# Antibody Fv variants against bacterial ApaG

The binder, an antibody Fv, covers a surface of the bacterial protein ApaG built mostly from β-strands, together with a glycine-rich loop and a short helical segment. Aliphatic and aromatic side chains lie here among charged groups and exposed backbone.

Target sequence: MAADHEYSATTRSIMVAVRPFYVDDQSSPEDGQFVFAYRIRIENHGDETVQLRARHWRIIDGLGRLQEVRGAGVVGEQPVLAPGESFEYTSGAPLTTPSGIMGGSYQMESAGGETFEVQIPTFSLDSPHATHTIN

Starting design: VH: EVQLVQSGAEVKKPGESLKISCKGSGYTFTWYYIGWVRQMPGKGLEWMGIIYMANSDTRYSPSFQGQVTISADKSITTAYLQWSSLKASDTAMYYCARILWYFDDLKTHWGQGTLVTVSS VL: DIVMTQTPLSSPVTLGQPASISCRSSQSLLYGEGGHSLYWLQQRPGQPPRLLIYEVDNRDSGVPDRFSGSGAGTDFTLKISRVEAEDVGVYYCMQEQNLLFTFGGGTKVEIK

This is the structural model for those sequences.
Amino acid sequence: MAADHEYSATTRSIMVAVRPFYVDDQSSPEDGQFVFAYRIRIENHGDETVQLRARHWRIIDGLGRLQEVRGAGVVGEQPVLAPGESFEYTSGAPLTTPSGIMGGSYQMESAGGETFEVQIPTFSLDSPHATHTIN
Amino acid sequence: EVQLVQSGAEVKKPGESLKISCKGSGYTFTWYYIGWVRQMPGKGLEWMGIIYMANSDTRYSPSFQGQVTISADKSITTAYLQWSSLKASDTAMYYCARILWYFDDLKTHWGQGTLVTVSS
Amino acid sequence: DIVMTQTPLSSPVTLGQPASISCRSSQSLLYGEGGHSLYWLQQRPGQPPRLLIYEVDNRDSGVPDRFSGSGAGTDFTLKISRVEAEDVGVYYCMQEQNLLFTFGGGTKVEIK
């Protein structure tokens, strides 16, 4: 791991790093509103140019409920990454529980038109309001 | 509570300069955009441009490139829309919108609007 | 630049009846695996715009389920299954690509 709170995974020389964090000033725990954010860095360490076309998120909240989100691009962009290039963005993850986990994949397209999935590392969403069950 | 509060209504003459503001409150982070939208009297919405609060990176709609200046002061979570020389055709309501991504989807929250009246 | 065309311009509706608003783009909004950056906004009289639907068919938080979106490619629709008095206002479709936004011309929903 390159730094504290950073998760990473590499698929076909495409590295995805995630730094999640709790956004206290946008949350309202008394109302069941827990806002998280995640900073993503995508780095192309391979020899071919790729383009991010789509993403697929899987989110599991503190009650074990699964939510999936699919869509084109990320944050209104479909970045093109030549060898050695990177792209960064930040997005939010609003939950109704004080903790959760996220993971997923990006669909990439190579210069030759091949599509393939790049894994997003599974990461936890942790807040100071999470409680533990002791059995 | 998250709010976008815009500066008050303006009455101006052609040729005068003007800078209106959009101040965010209830948060301290800067990883979002502020966009500006014009609504001329009795007309629809027109996108003018957008600024990333963290680094002041801006993009303008082609129709507004060179017509206005969008700027920000991230230390006070405030974005600005500025004219060097107003025209009567600049009479409109101007909205700011905070743009956030939730699970990489675009979402907007809107200010109350600033009415700008330009007349001789 | 992408042009967004809305129809009808005005939609007078009897309370409790459905309304349907069409939005057409000058070029396909499809990118990636069937994603479309197409949004619907509501502007009630004297108020700022409000996000209603994002990514074609996803309701924003607090939006009643009588609102639904659909469409693909160049053709998109917003439906209100049963119009209520609070639904009076102007509805805009909006597209976004590469942080460049354009709006449709708006459709006024009013009670007749």
């Amino acid at each position: 791991m390159a730094a504290d709170h950073e998760y990473s995974a590499t698929t076909r020389s495409i590295m995805v790093a995630v730094r999640p964090f709790y956004v206290d000033d946008q949350s309202s725990p008394e109302d069941g509103q827990f806002v998280f954010a995640y900073r993503i860095r995508i780095e192309n360490h391979g020899d071919e140019t790729v383009q991010l076309r789509a993403r697929h998120w899987r989110i599991i909240d503190g009650l074990g409920r699964l939510q999936e989100v699919r869509g084109a691009g990320v944050v209104g962009e479909q970045p093109v990454l030549a060898p050695g290039e990177s792209f960064e963005y930040t997005s939010g993850a609003p939950l109704t529980t004080p903790s959760g986990i996220m993971g997923g994949s990006y669909q990439m397209e190579s210069a030759g038109g091949e599509t393939f999935e790049v894994q997003i590392p599974t990461f936890s969403l942790d807040s100071p309001h999470a409680t533990h069950t002791i059995n | 509570e998250v709010q976008l509060v815009q500066s008050g209504a303006e009455v101006k003459k052609p040729g005068e300069s003007l800078k209106i503001s959009c101040k965010g409150s209830g948060y301290t982070f800067t990883w979002y955009y502020i966009g500006w939208v014009r609504q001329m009297p009795g007309k629809g919405l027109e996108w003018m441009g957008i600024i990333y609060m963290a680094n002041s990176d801006t993009r303008y709609s082609p129709s507004f490139q060179g017509q206005v200046t969008i700027s920000a002061d991230k230390s006070i979570t405030t974005a600005y829309l500025q004219w060097s020389s107003l025209k009567a055709s600049d009479t409109a309501m101007y909205y700011c919108a905070r743009i956030l991504w939730y699970f990489d989807d675009l979402k907007t929250h809107w200010g109350q609007g600033t009415l700008v009246t330009v007349s001789s | 630049d992408i042009v967004m065309t809305q129809t009808p311009l005005s939609s007078p509706v009897t309370l409790g009846q459905p309304a349907s608003i069409s939005c057409r783009s000058s070029q396909s909004l499809l990118y990636g695996e069937g994603g479309h950056s197409l949004y619907w906004l509501q502007q009630r009289p004297g108020q700022p715009p409000r996000l209603l639907i994002y990514e074609v068919d996803n309701r924003d938080s607090g939006v009643p389920d009588r609102f639904s979106g659909s469409g693909a490619g160049t053709d998109f629709t917003l439906k209100i299954s049963r119009v209520e008095a609070e639904d009076v206002g102007v509805y805009y479709c909006m597209q976004e690509q590469n942080l460049l936004f354009t709006f449709g011309g708006g459709t006024k929903v009013e009670i007749k």

Everything said here about structures and binding outcomes comes from computational prediction, not from measurement. Numbering is sequential along each chain rather than by an antibody scheme, and binder residues are labelled heavy or light.

In the starting model, CDR-H3 lies against the strands, CDR-H1 reaches target Asp25 and Gln26, and CDR-L1 meets target Ala72, Gln78 and Gln107. Each round is compared with the parent, the best design up to that point.

## 1. Heavy D104I and light E33L

Heavy D104I in CDR-H3 and light E33L in CDR-L1 are together expected to reduce affinity. In the parent, the side chain of heavy Asp104 hydrogen-bonds to target Tyr38, Trp57, Tyr89 and Ser91, and light Glu33 to target Gln107. Hydrocarbon side chains cannot make these bonds, which may explain the loss, but the variant cannot be placed reliably on the target. The starting design remains the parent.

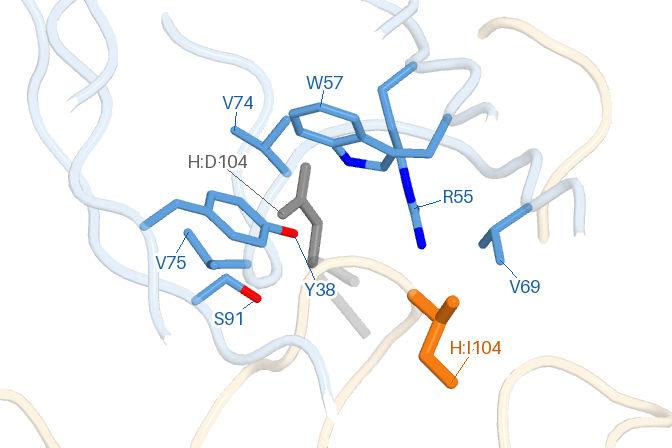
Heavy D104I, overlaid on the parent's pose near target Tyr38, Trp57 and Ser91, with the old side chain gray, the new one orange and target residues blue. Each close-up shows one of several predicted models, with close polar atoms joined by dashes; the text goes by what most predictions agree on, which may be fewer bonds.

## 2. Heavy F29Y and F103V

Combining heavy F29Y in CDR-H1 with heavy F103V in CDR-H3 is predicted to destabilize the complex. Heavy Phe29 rests against target Val23 and Gln26, while heavy Phe103 covers a hydrophobic patch of target Ile59, Val69, Ala93, Pro94 and Met102. Tyrosine adds a hydroxyl at the first site, and valine brings a short, branched side chain to the second. The variant's binding geometry is uncertain, and either change could be responsible. Neither is kept.

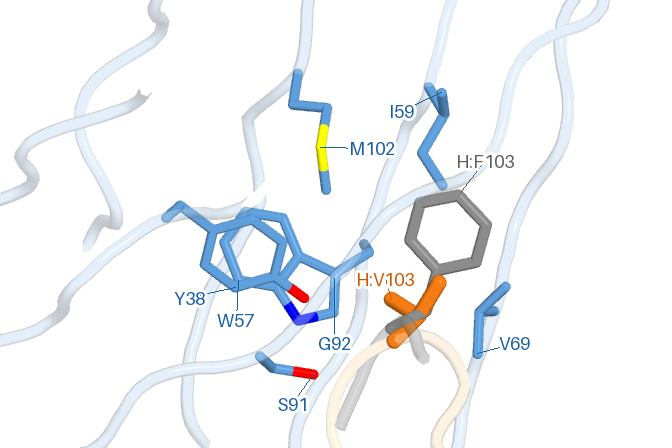
Heavy F103V beside target Ile59, Val69 and Met102.

## 3. Heavy A54E and light G35N

Heavy A54E in CDR-H2 with light G35N in CDR-L1 is expected to enhance affinity greatly. Heavy Ala54 has no consistent partner, whereas glutamate reaches target Arg39 and forms a salt bridge. Light Gly35 only grazes target Ala72, whereas asparagine lies against both Gly71 and Ala72. Elsewhere, heavy Trp101 gains contact with target Gly76, and the heavy Asp104 backbone trades a bond to target Val75 for one to Arg55.

Both substitutions give a nearly idle position something to hold, a plausible source of the gain, although their shares cannot be separated. This variant becomes the parent.

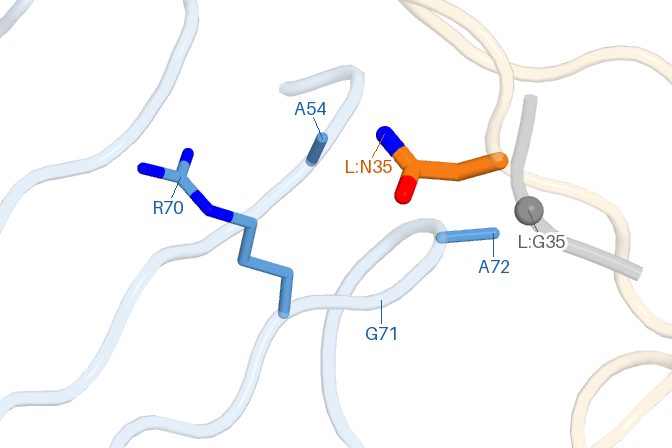
Light G35N next to target Gly71 and Ala72.

## 4. Heavy F29V

On its own, heavy F29V is predicted to destabilize the complex. In this parent the phenylalanine leans on target Gln26; valine touches target Val23 instead. The backbone of heavy Gly26 loses its hydrogen bond to target Gln26, and heavy Trp31 loses contact with target Ser91 and Gly92. A short, β-branched residue seems to unsettle the surrounding CDR-H1 loop, and the parent stays.

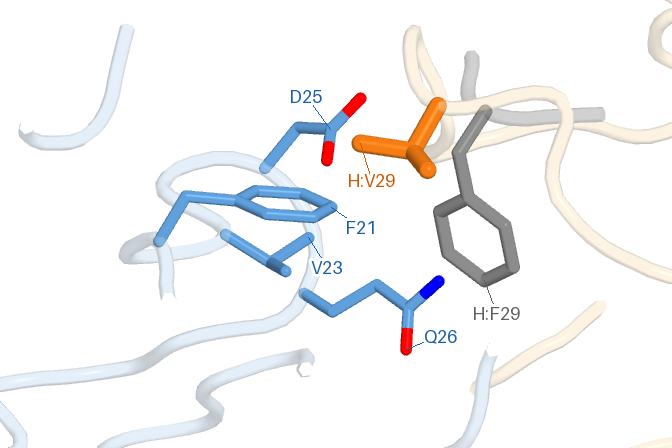
Heavy F29V with target Val23, Asp25 and Gln26.

## 5. Heavy D104N

Predicted affinity is essentially unchanged by heavy D104N. Asparagine gives up the hydrogen bonds to target Tyr38, Trp57 and Tyr89, but keeps those to Ser91 and Arg55 and adds one to the Val75 backbone. Light Glu55 also loses its bond to the backbone of target Ala72. The negative charge thus appears dispensable when a polar group of similar shape takes its place. With no advantage, the substitution is set aside.

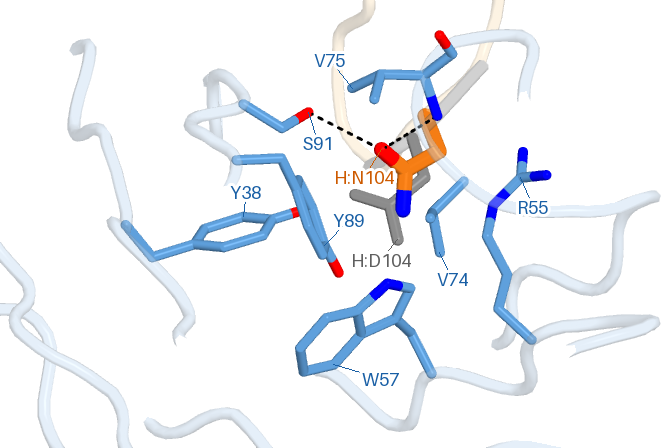
Heavy D104N among target Tyr38, Trp57, Val75, Tyr89 and Ser91.

## 6. Heavy R98S

Heavy R98S, at the base of CDR-H3, is expected to reduce affinity. Neither arginine nor serine makes lasting contact with ApaG, so direct contacts do not explain this. Hydrogen bonds disappear elsewhere, between heavy Thr28 and target Asp25 and between light Glu55 and target Ala72, suggesting that the arginine helps position the binding loops. It is retained.

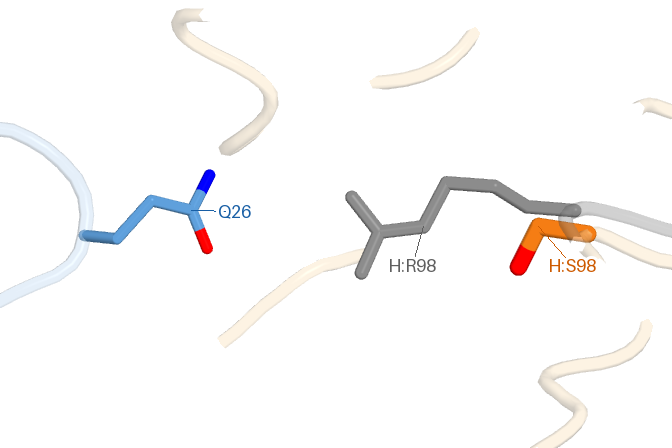
Heavy R98S, shown with target Gln26.

## 7. Heavy D104V and light S37R

The pair heavy D104V and light S37R is predicted to destabilize the complex severely. Valine cannot reproduce the side-chain hydrogen bonds of heavy Asp104. Light Ser37 in CDR-L1 has no regular target partner, and a bulky, positive arginine there might crowd the interface. Both explanations are tentative, since the model settles on no dependable arrangement of the complex. The pair is dropped.

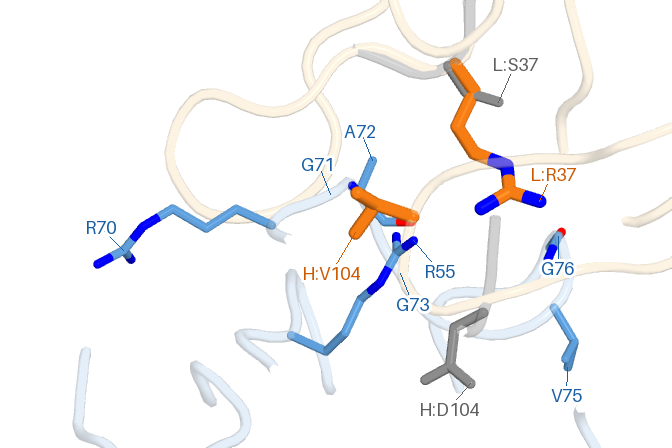
Heavy D104V and light S37R, overlaid on the parent's pose near target Arg55, Ala72 and Val75.

## 8. Heavy F103N and D105Q

Heavy F103N and D105Q, both in CDR-H3, leave the predicted stability of the complex about the same. Heavy Asn103 keeps the backbone bond to target Gly92, but touches only Val69 of the hydrophobic patch. Heavy Gln105 makes glancing contacts where aspartate forms a salt bridge with target Arg55, and heavy Asp104 loses its hold on target Tyr89.

The contacts do not explain why so much loss costs so little, though the surviving backbone pairing may help. The parent is unchanged.

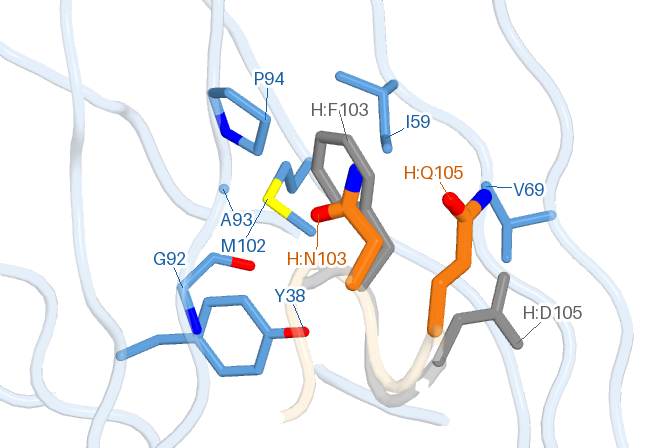
Heavy F103N and D105Q near target Ile59, Val69, Gly92 and Pro94.

## 9. Heavy Y102N

Reduced affinity is expected from heavy Y102N in CDR-H3. The tyrosine spans target Gly92 and Pro94, while asparagine reaches only Pro94. Heavy Trp31 shifts from target Ser91 and Gly92 toward Val23, and the salt bridge from heavy Glu54 to target Arg39 is lost. New contacts from light Asn35 apparently do not compensate. A broad ring probably suits this glycine and proline surface and steadies its neighbours, and tyrosine stays.

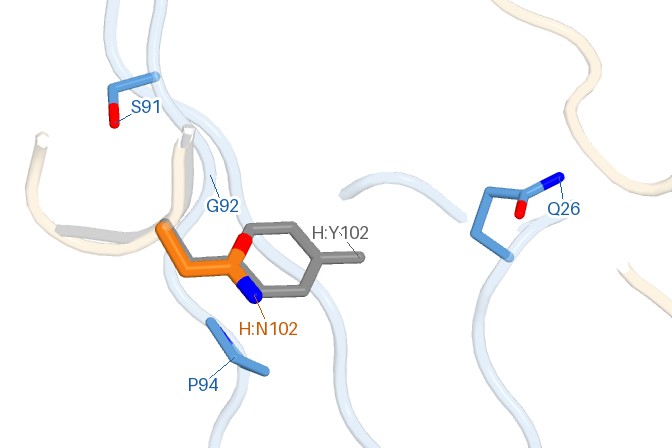
Heavy Y102N against target Gly92 and Pro94.

## 10. Heavy W31S and F103N

Heavy W31S in CDR-H1, joined with heavy F103N, is predicted to destabilize the complex strongly. Heavy Trp31 stretches across target Ala37, Thr90, Ser91 and Gly92, of which serine retains only Thr90. Heavy Asn103 again leaves most of the hydrophobic patch uncovered. Because F103N is tolerated alongside D105Q in round 8, suspicion falls on losing the tryptophan, or on losing both rings at once. Neither substitution goes forward.

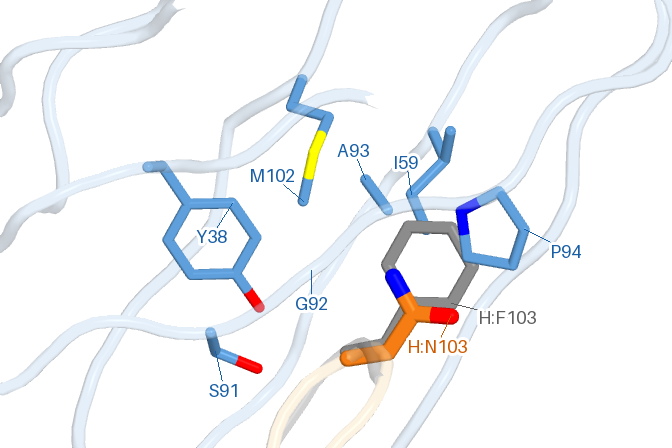
Heavy F103N with target Ile59, Gly92, Pro94 and Met102.

## 11. Light E96I and Q97D

In CDR-L3, light E96I and Q97D are together expected to enhance affinity. The contacts hardly change: light residue 96 still sits against target Gly76, and light residue 97 still only brushes it. The one new feature, light Glu33 approaching the like-charged target Glu117, should not help. Isoleucine may be easier than a carboxylate to bury against glycine, but the contacts leave the cause open. Both substitutions enter the parent.

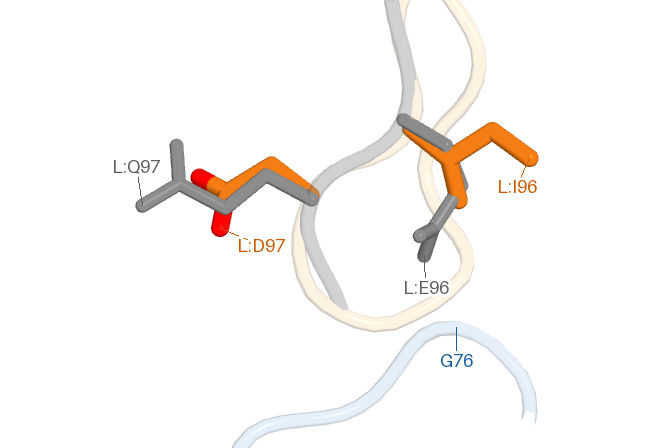
Light E96I and Q97D beside target Gly76.

## 12. Heavy F29L

Heavy F29L is predicted to stabilize the complex. Phenylalanine touches target Val23 and Gln26 in this parent, and leucine keeps only Gln26. Farther away, heavy Asp104 gains packing against target Tyr38, and light Asn35 bonds to the backbone of target Gly71. Set beside valine in round 4, this suggests that reaching target Gln26 matters more than touching Val23 or having a ring. Leucine is carried forward.

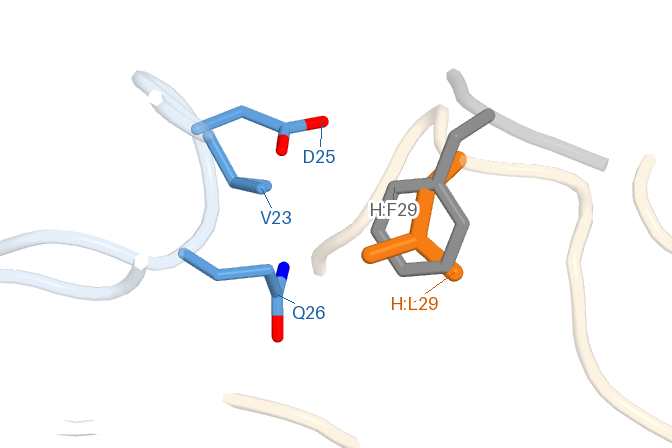
Heavy F29L near target Val23, Asp25 and Gln26.

## 13. Light Y31W and I96Q

Light Y31W in CDR-L1 with light I96Q in CDR-L3 is expected to reduce affinity. Tryptophan keeps the tyrosine's contacts with target Ala72 and Gln78 and adds Arg53, Gly76 and Glu77, while glutamine adds a hydrogen bond to the target Gly76 backbone. However, light Asn98 and Leu99 lose their bonds to the backbone of target Gln78 and Gly76, respectively, and heavy Asp104 loses its packing against target Tyr38. The new contacts may displace more valuable ones, and the parent stands.

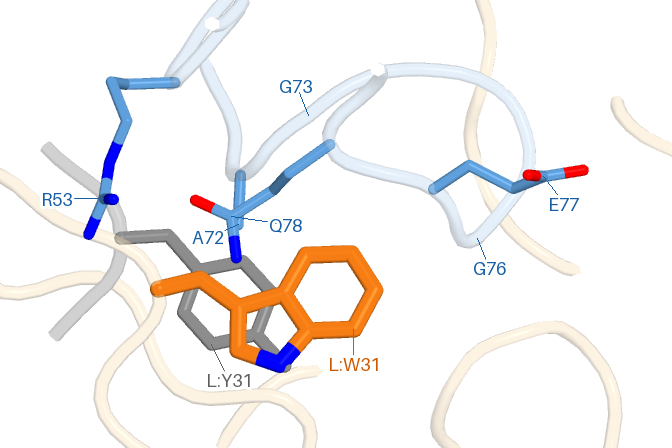
Light Y31W alongside target Arg53, Ala72, Gly76, Glu77 and Gln78.

## 14. Heavy W31F and F103N

A less stable complex is predicted for heavy W31F with heavy F103N. Heavy Phe31 keeps target Thr90 and picks up Phe21, but gives up Ala37, Ser91 and Gly92. Heavy Asn103 preserves its backbone bonds while shedding most hydrophobic contacts. The penalty is milder than in round 10, consistent with a smaller ring partly replacing tryptophan, although the parents differ. The pair is not adopted.

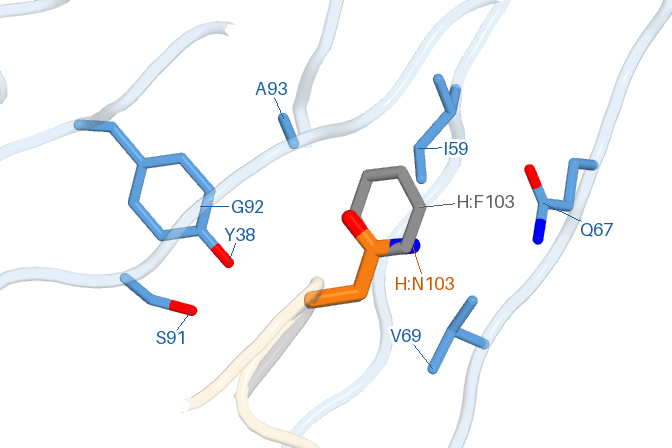
Heavy F103N amid target Ile59, Val69, Ser91 and Gly92.

## The best design and what ApaG favors

The round 12 variant ranks highest, with predicted binding far better than that of the start. It carries heavy F29L and A54E, and light G35N, E96I and Q97D.

Final design: VH: EVQLVQSGAEVKKPGESLKISCKGSGYTLTWYYIGWVRQMPGKGLEWMGIIYMENSDTRYSPSFQGQVTISADKSITTAYLQWSSLKASDTAMYYCARILWYFDDLKTHWGQGTLVTVSS VL: DIVMTQTPLSSPVTLGQPASISCRSSQSLLYGEGNHSLYWLQQRPGQPPRLLIYEVDNRDSGVPDRFSGSGAGTDFTLKISRVEAEDVGVYYCMQIDNLLFTFGGGTKVEIK

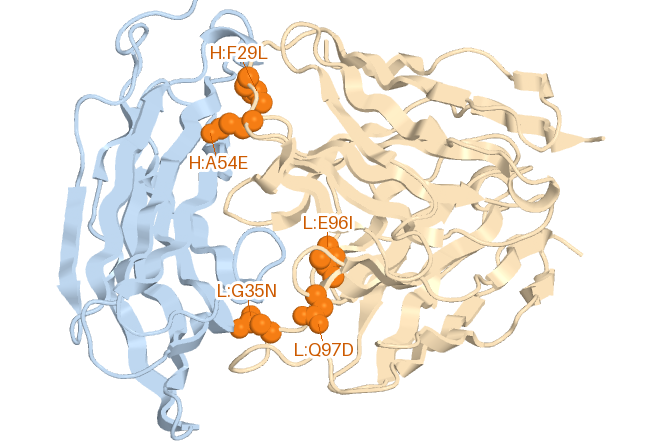
The final complex, with ApaG pale blue, the binder pale orange and side chains that differ from the start as orange spheres.

The predictions favor an interface centred on CDR-H3, with the backbones of heavy Trp101 and Phe103 paired to target Gly92 and an aromatic ring at heavy 102. Heavy 104 suits a compact polar residue, either aspartate or asparagine. Heavy Phe103 covers the hydrophobic patch and heavy Asp105 pairs with target Arg55, though their joint replacement by asparagine and glutamine is tolerated.

Around this centre, the models prefer tryptophan at heavy 31, leucine at heavy 29 and a supporting arginine at heavy 98. Heavy Glu54, facing target Arg39, and light Asn35, facing target Gly71 and Ala72, are favored as a pair, as are light Ile96 and Asp97.

The predictions argue against valine at heavy 29, serine at heavy 98 and asparagine at heavy 102. On the less direct evidence of combined substitutions, they also disfavor branched hydrophobic residues at heavy 104, shrinking heavy 31 and 103 together, and light-chain changes that add contacts at the expense of CDR-L3's hydrogen bonds to the target backbone.